# Fitting a helical minibinder to Phage protein U

The binder covers a surface of Phage protein U, from Bacillota, where strands and loops lie beside short helical stretches. Its side chains are a mixture of hydrophobic, polar and charged.

Target sequence: MAKVGSFGDIVFEVSEKKTLTFANFERKGSARWSDHEILNYKPISEFIGSSLEELSFTILLKAELGVNPLKELERLRKMRDTGKVAPLIIGERPVSENQWSIQQLSESYKTIDDQGNVLSAEVNLGLKEYYAKKMVT

Starting binder, 66 residues with two helices: SQLEEVEAIIAQLERRMEYLERKMEENANDSAELFYYSLEYQMAEQRYNRAMALRAEIIAALEAQQ

Modelled complex:
Amino acid sequence: MAKVGSFGDIVFEVSEKKTLTFANFERKGSARWSDHEILNYKPISEFIGSSLEELSFTILLKAELGVNPLKELERLRKMRDTGKVAPLIIGERPVSENQWSIQQLSESYKTIDDQGNVLSAEVNLGLKEYYAKKMVT
Amino acid sequence: SQLEEVEAIIAQLERRMEYLERKMEENANDSAELFYYSLEYQMAEQRYNRAMALRAEIIAALEAQQ
Repeated sequence: MAKVGSFGDIVFEVSEKKTLTFANFERKGSARWSDHEILNYKPISEFIGSSLEELSFTILLKAELGVNPLKELERLRKMRDTGKVAPLIIGERPVSENQWSIQQLSESYKTIDDQGNVLSAEVNLGLKEYYAKKMVT
Repeated sequence: SQLEEVEAIIAQLERRMEYLERKMEENANDSAELFYYSLEYQMAEQRYNRAMALRAEIIAALEAQQ
């Protein structure tokens, strides 16, 4: 049984059996801290838990899902370029209470029929978690 | 102390990551569940790495004050 997920209005298939557990985006642990920030930060649990997370994973855009894979990929590129945020849902579960923005997006594979129609695209996504910040005017 | 607080958080995150690994093993035949728990694991791992980095900085700051 193929299960689907969504990023905003974009529906995709999930088939990942092995997790890419990259912490490459995590190597910035101390880069943003001032000399005094650590000694004065309390409670520490809030600091660690309130930091915005990053996700890296691969999705499948398939024509079988009732969408044009290339058009959906173009919608993702536009979201990346405009900084649009959206919820990430896997099955019926939201991933986080927050929304996500696209930091990285690339194709890794696509399948095409005899007439050049794209049937599926494999897309690598890097997402960054986003808080909605109230505007003060 | 800040060191004791961060070490308690690290222990919690280690248990969280072990739990998520078990959930991924238990759900190996359910691609959506497996995928969901793998994303939760990525987030827990990031928190763990932050906690470990913070612990290192707390230790360095304490040693600089001696």

Every structure and every effect on binding here is computed by a prediction model, not measured. Each mutant is made from, and compared with, the best design so far, called the incumbent.

## V6→I and L13→Y

What happens when two binder side chains in helix 1 grow?

Result: The mutant ranks better and becomes the incumbent. V6 rests on the target's I44, whereas I6 only grazes I44 and I48. Y13 reaches target I48, which L13 does not steadily do, and binder R47 gains a hydrogen bond to the target's G49 backbone. The ring plausibly helps by covering a hydrophobic side chain, though neither swap is tested alone.

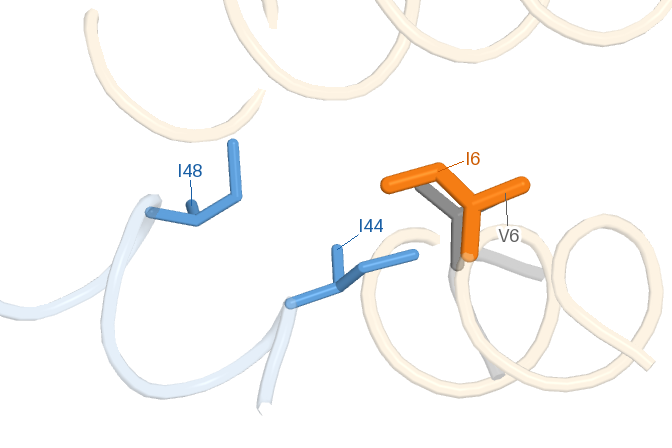
V6→I beside target I44 and I48, with the old side chain gray, the new one orange and target residues blue. Dashes in these pictures mark polar contacts in a single prediction; the text follows the consensus of the predictions, so the two can differ.

## Q42→E and A51→H

How does helix 2 take an acid and a ring?

Result: The mutant scores far below the incumbent. The pose shifts, yet E42 keeps glutamine's contacts with target L55 and the S56 backbone. H51 loses alanine's slight touch on target I48. Added charge or bulk could be responsible; the contacts do not settle it.

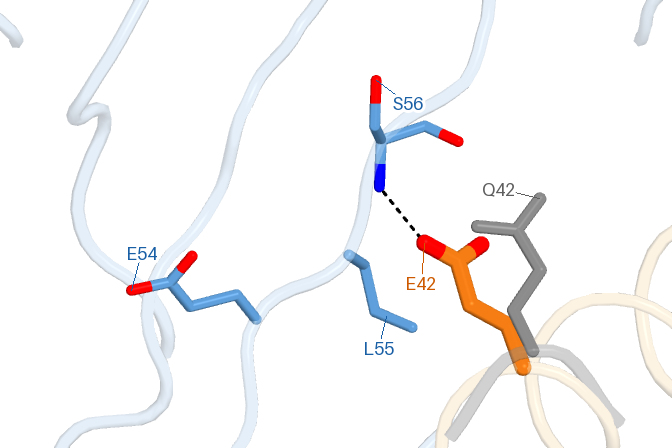
Q42→E near target E54, L55 and S56, with the old binder laid onto the new pose.

## Q2→E, Y36→Q and A61→G

What comes of swaps spread along the binder?

Result: They are predicted to be strongly deleterious. E2 loses glutamine's packing and backbone hydrogen bond with target L39, which G61 also stops brushing. Q36 keeps target I90 and R93 but drops V95. Less aromatic surface and a helix-weakening glycine may both contribute.

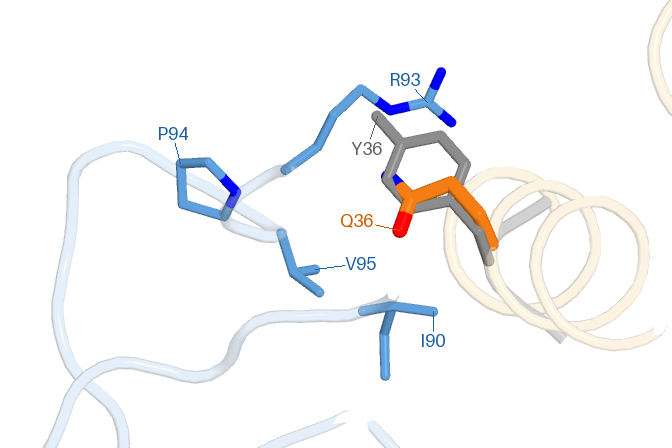
Y36→Q with target I90, R93, P94 and V95.

## L39→A and Y41→R

What if helix 2 trades a leucine for alanine and a tyrosine for arginine?

Result: The mutant ranks far worse, and the model cannot place it reliably. In the incumbent, binder L39 nestles among target L55, F57, I90 and V95, while Y41 meets target F22. Alanine probably leaves that hydrophobic pocket underfilled.

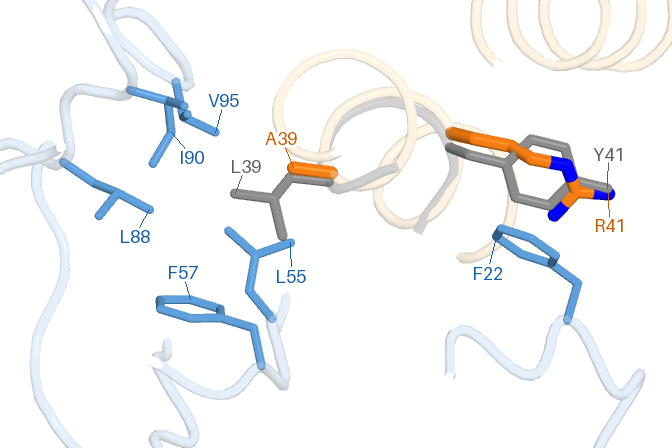
L39→A and Y41→R laid onto the earlier pose, near target F22, L55, F57, I90 and V95.

## F35→Q, Y36→F and E57→L

How does a redistribution of polarity along helix 2 fare?

Result: It is predicted to impair binding severely, leaving no trustworthy pose. Binder F35 ordinarily covers target V14, F57 and I90, a greasy patch that glutamine should suit poorly. Y36 also loses its hydroxyl beside target R93, while binder E57 has no steady contact to lose.

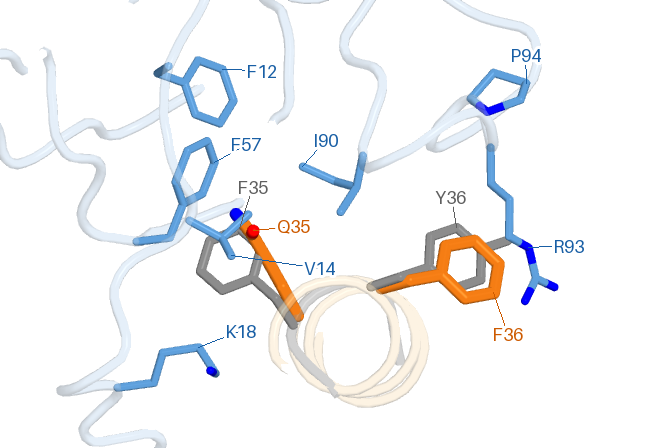
F35→Q and Y36→F laid onto the earlier pose, near target V14, F57, I90 and R93.

## I9→M, E45→D and Q46→S

What follows from a longer side chain in helix 1 and shorter ones in helix 2?

Result: The mutant ranks lower. M9 adds target I48 to its contacts with I44 and S45, but D45 falls short of target F22. S46 hydrogen-bonds to target E53, giving up glutamine's packing and its bond to the E54 backbone. Lost reach may outweigh the gain.

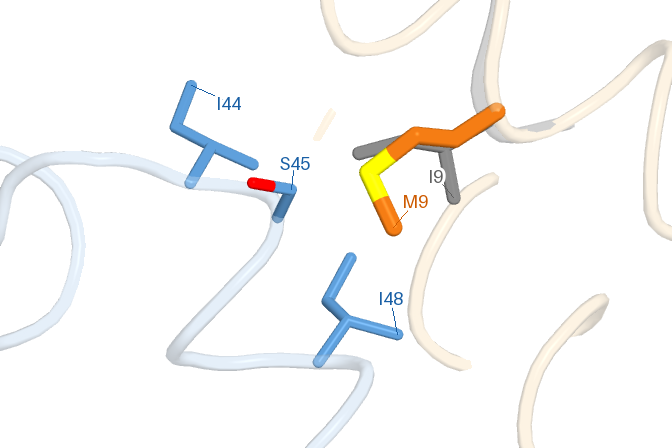
I9→M beside target I44, S45 and I48.

## Q2→E and R47→K

What about an acid near the binder's N-terminus and a different base in helix 2?

Result: The pair is predicted to improve binding, giving a new incumbent. E2 keeps target I44 but loses target L39. K47 preserves arginine's salt bridge to target E53 and bond to the G49 backbone, adding hydrogen bonds to I48 and S51. Lysine's compact tip seems to fit this cluster of oxygen atoms.

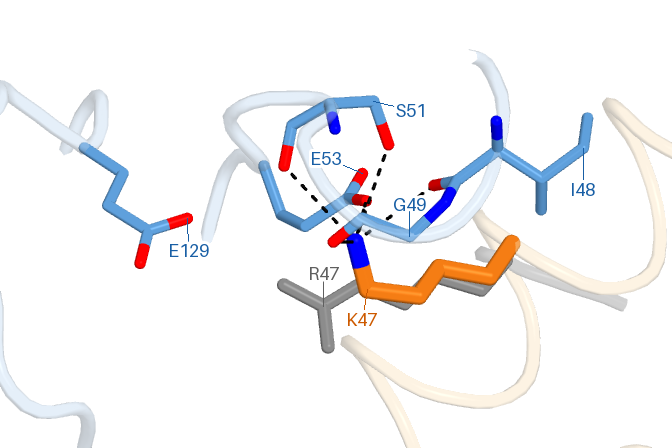
R47→K among target I48, G49, S51 and E53.

## E2→I and R50→Q

What does removing a charge from each helix do?

Result: The mutant scores below the incumbent. I2 leans on target I44 just as glutamate does. Q50 still touches target I48 and hydrogen-bonds to S51, but lacks arginine's salt bridge to E53, the likelier cost.

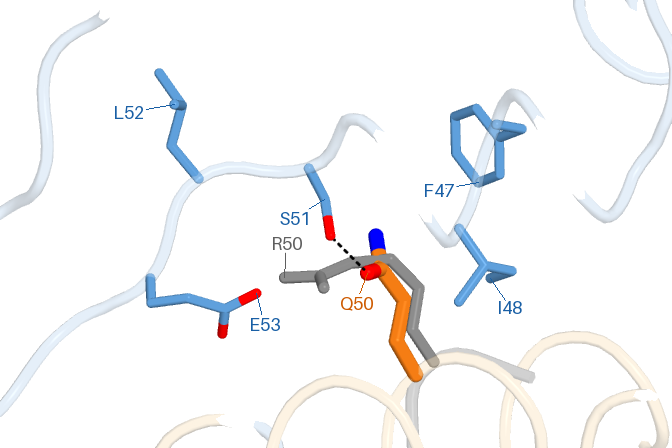
R50→Q near target I48, S51 and E53.

## Y41→F and K47→R

How do two conservative swaps in helix 2 compare?

Result: They rank worse. F41 loses tyrosine's faint contact with target F25 and R27. R47 retains the salt bridge to target E53 but none of lysine's hydrogen bonds to I48, G49 and S51, suggesting that charge alone is not enough.

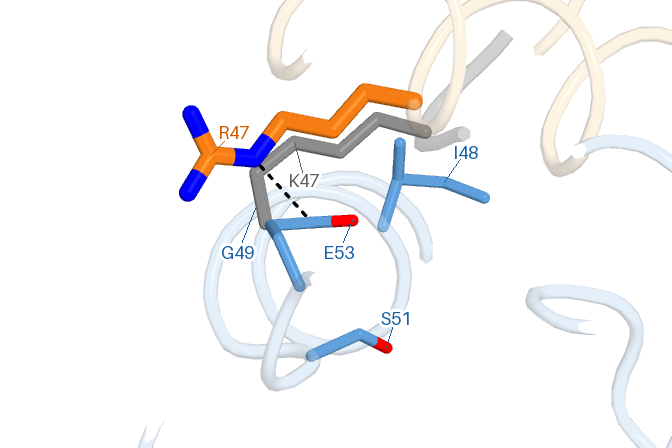
K47→R beside target I48, G49, S51 and E53.

## E5→Y, L34→Y and Y36→F

What do aromatic swaps in both helices bring?

Result: The mutant ranks far lower, with its placement uncertain. In the incumbent, E5 lies against target I44, Y36 covers target I90, R93 and V95, and L34 has no steady partner. Y36→F has now featured in both this collapse and an earlier one, though never alone.

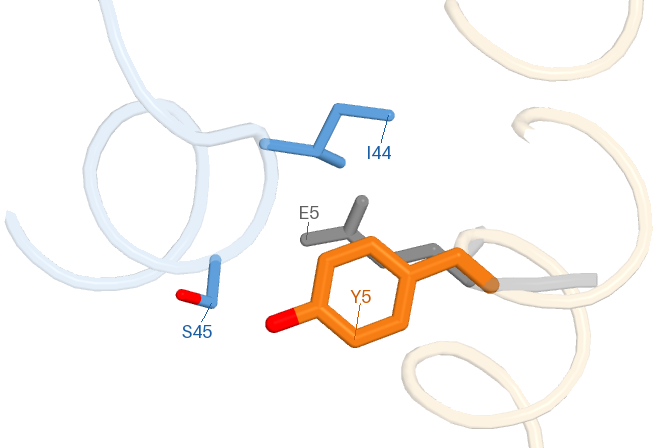
E5→Y laid onto the earlier pose, beside target I44 and S45.

## E5→W, S31→I and L54→M

What about hydrophobic swaps in both helices?

Result: They are predicted to be deleterious. The pose moves, and I31 exchanges serine's contact with target E16 for V14 and T19. W5 loses target I44, while M54 keeps target F47 but loses target L39. Gains at one end of the interface apparently fail to offset losses at the other.

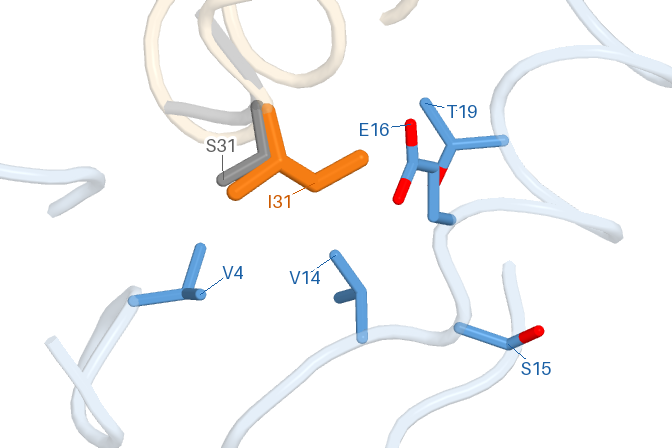
S31→I near target V14, E16 and T19, with the old binder laid onto the new pose.

## E45→S, K47→Q and R50→K

What happens when helix 2's charges are rearranged?

Result: The mutant scores far below the incumbent. Q47 hydrogen-bonds to target E53 and K50 to the target's L52 backbone, but neither forms a salt bridge. S45, like glutamate before it, makes only a glancing contact. Losing the ion pairs with E53, along with K47's backbone bonds, probably explains much of the drop.

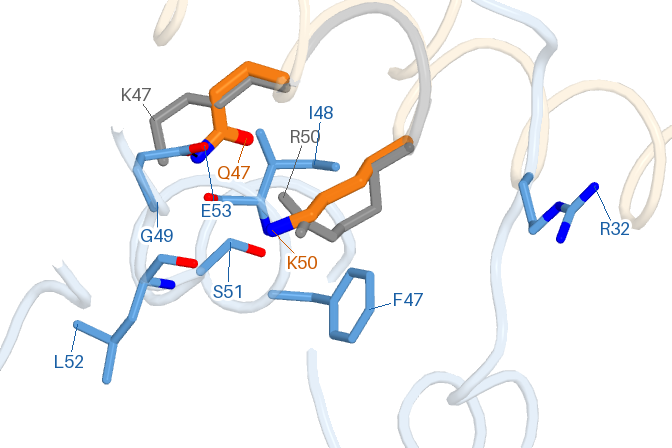
K47→Q and R50→K around target G49, S51, L52 and E53.

## E5→D, Q42→K and L54→M

How does the binder take a shorter acid, a new base and a methionine?

Result: The mutant ranks far worse. D5 scarcely reaches target I44, and M54 trades target L39 for I44. K42 stays on target L55 but bonds to the E26 backbone instead of S56, perhaps loosening helix 2's hold on that strand. Binder K47 also loses backbone bonds.

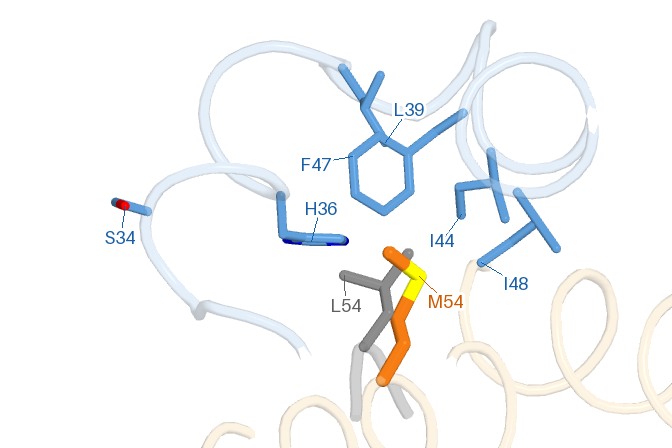
L54→M among target L39, I44 and F47.

## L39→F, Q46→Y and L54→F

What if helix 2 presents more rings?

Result: This is predicted to impair binding sharply, and no dependable complex emerges. Binder L39 normally fills the hydrophobic pocket, Q46 bonds to the target's E54 backbone, and L54 rests on target L39 and F47. Crowding is plausible at any of these sites.

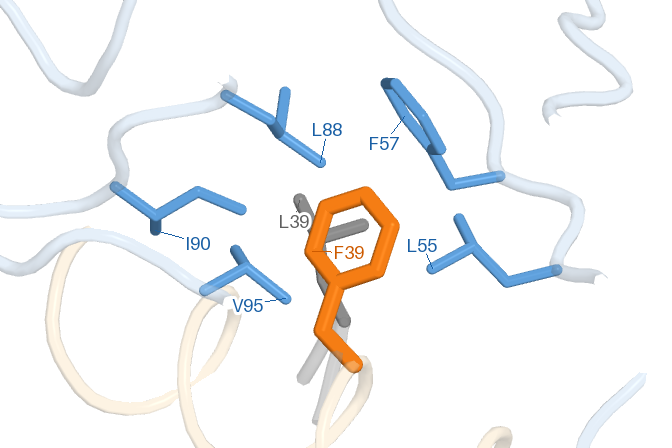
L39→F among target L55, F57, L88, I90 and V95.

## F35→L, E40→Q and Y41→Q

What if helix 2 sheds rings and an acid?

Result: The mutant scores above the incumbent and replaces it. L35 covers target V14, F57 and I90 as phenylalanine does, so this patch seems not to need a ring. Q40 donates a hydrogen bond to the target's V95 backbone, where glutamate makes no steady contact. Q41 gives up only marginal contacts. The new bond may help, but it is not isolated.

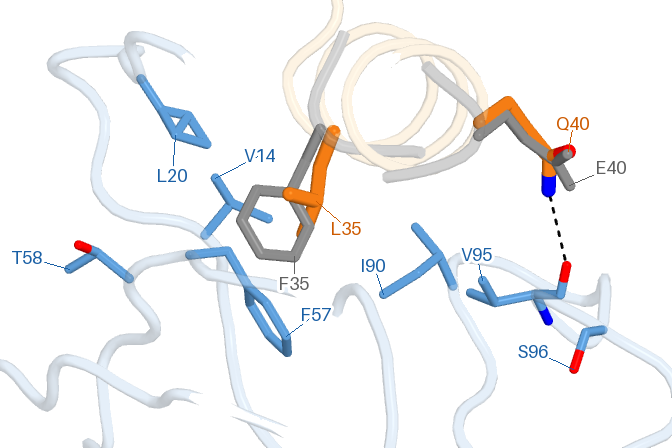
F35→L and E40→Q near target V14, F57, I90 and V95.

## E5→K, E33→Q and L34→A

How does a less acidic binder fare?

Result: It ranks far lower and cannot be docked with confidence. Q33 cannot reproduce glutamate's salt bridge to target R93, and K5 reverses the charge beside target I44. Either could matter, as could trimming L34, although it has no steady target contact.

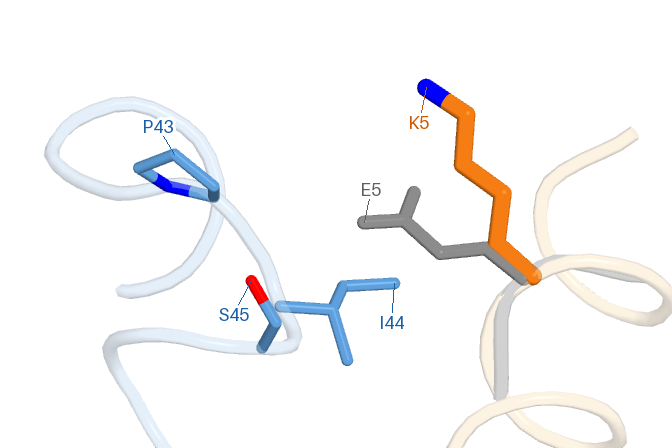
E5→K laid onto the earlier pose, near target P43, I44 and S45.

## Y13→W, Q42→R and K47→M

What comes of a larger ring in helix 1 and a relocated positive charge in helix 2?

Result: The swaps are predicted to be highly deleterious, with no reliable pose. Methionine can supply neither K47's hydrogen bonds nor its salt bridge to target E53. The other swaps may disturb Y13's fit on target I48 and Q42's bond to the target's S56 backbone.

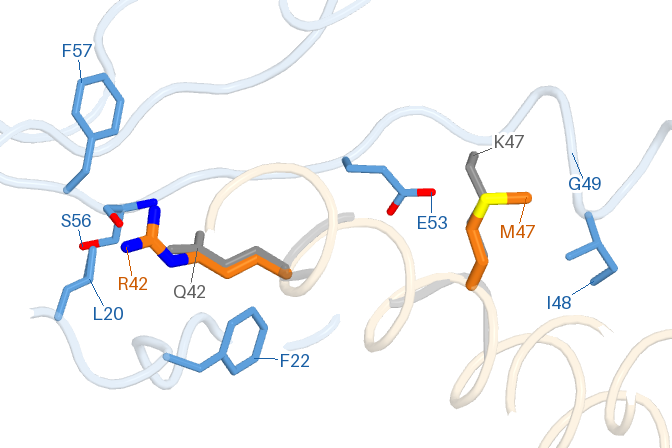
K47→M and Q42→R laid onto the earlier pose, near target F22, G49, E53 and S56.

## L34→V and K47→R

What do valine and arginine do in helix 2?

Result: The mutant ranks far worse. R47 forms salt bridges to target E53 and E129 but loses the bonds to G49 and S51. The pose shifts, separating binder L39 from target I90. Position 34 remains out of steady contact, though valine may weaken the helix.

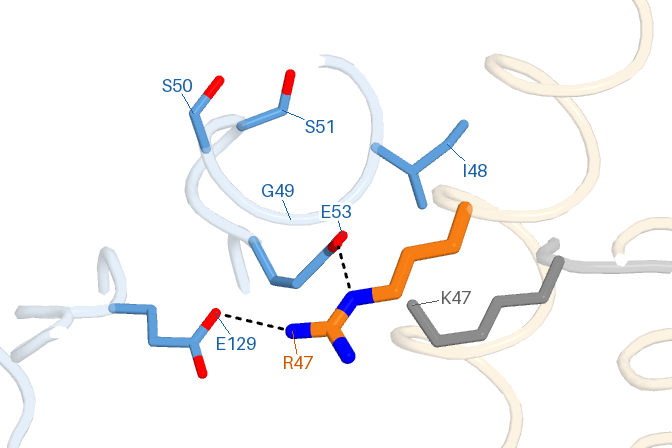
K47→R near target G49, S51, E53 and E129.

## L34→F and Q41→Y

What if rings go in at binder positions 34 and 41?

Result: The pair is predicted to be neutral, so the incumbent stays. Neither position steadily touches the target before or after, which may explain the tolerance.

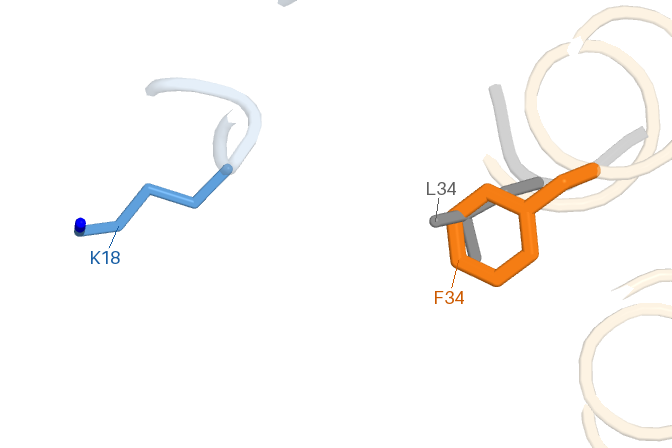
L34→F near target K18.

## What the target wants

The best design carries Q2→E, V6→I, L13→Y, F35→L, E40→Q, Y41→Q and R47→K. It ranks far above the start, with a confidently predicted interface.

Final sequence: SELEEIEAIIAQYERRMEYLERKMEENANDSAELLYYSLQQQMAEQKYNRAMALRAEIIAALEAQQ

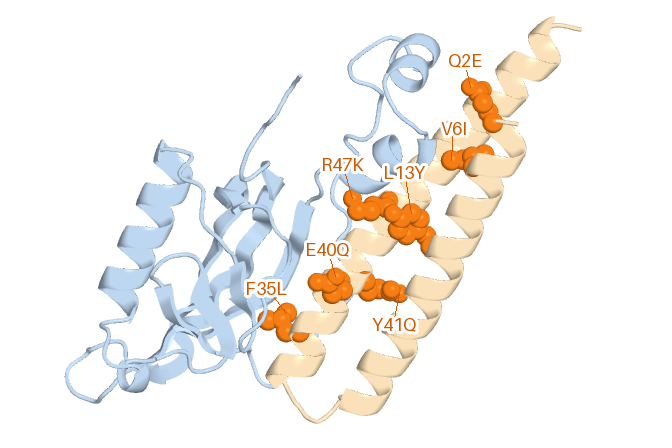
The final complex, with the target pale blue, the binder pale orange and side chains that differ from the start as orange spheres.

Because swaps come in groups, preferences at single positions are inferences. The predictions favor hydrophobic packing from helix 2: leucines at binder positions 35 and 39 over target V14, L55, F57, I90 and V95, with Y36 on target I90 and R93. Nearby, binder E33 pairs with target R93, and M43 covers target V95 and W100.

They also favor glutamines at binder positions 40, 42 and 46 to bond with the target's backbone. Target E53 is best met by binder K47 and R50, with the lysine also bonding to target G49 and S51. Binder I9, Y13 and L54 cover the hydrophobic patch at target I44, F47 and I48.

The predictions argue against resizing binder L39, making position 35 polar, replacing Y36, charging position 42, or giving up lysine at 47 or the salt bridges. Added bulk alone brings no predicted gain where it fails to reach the target.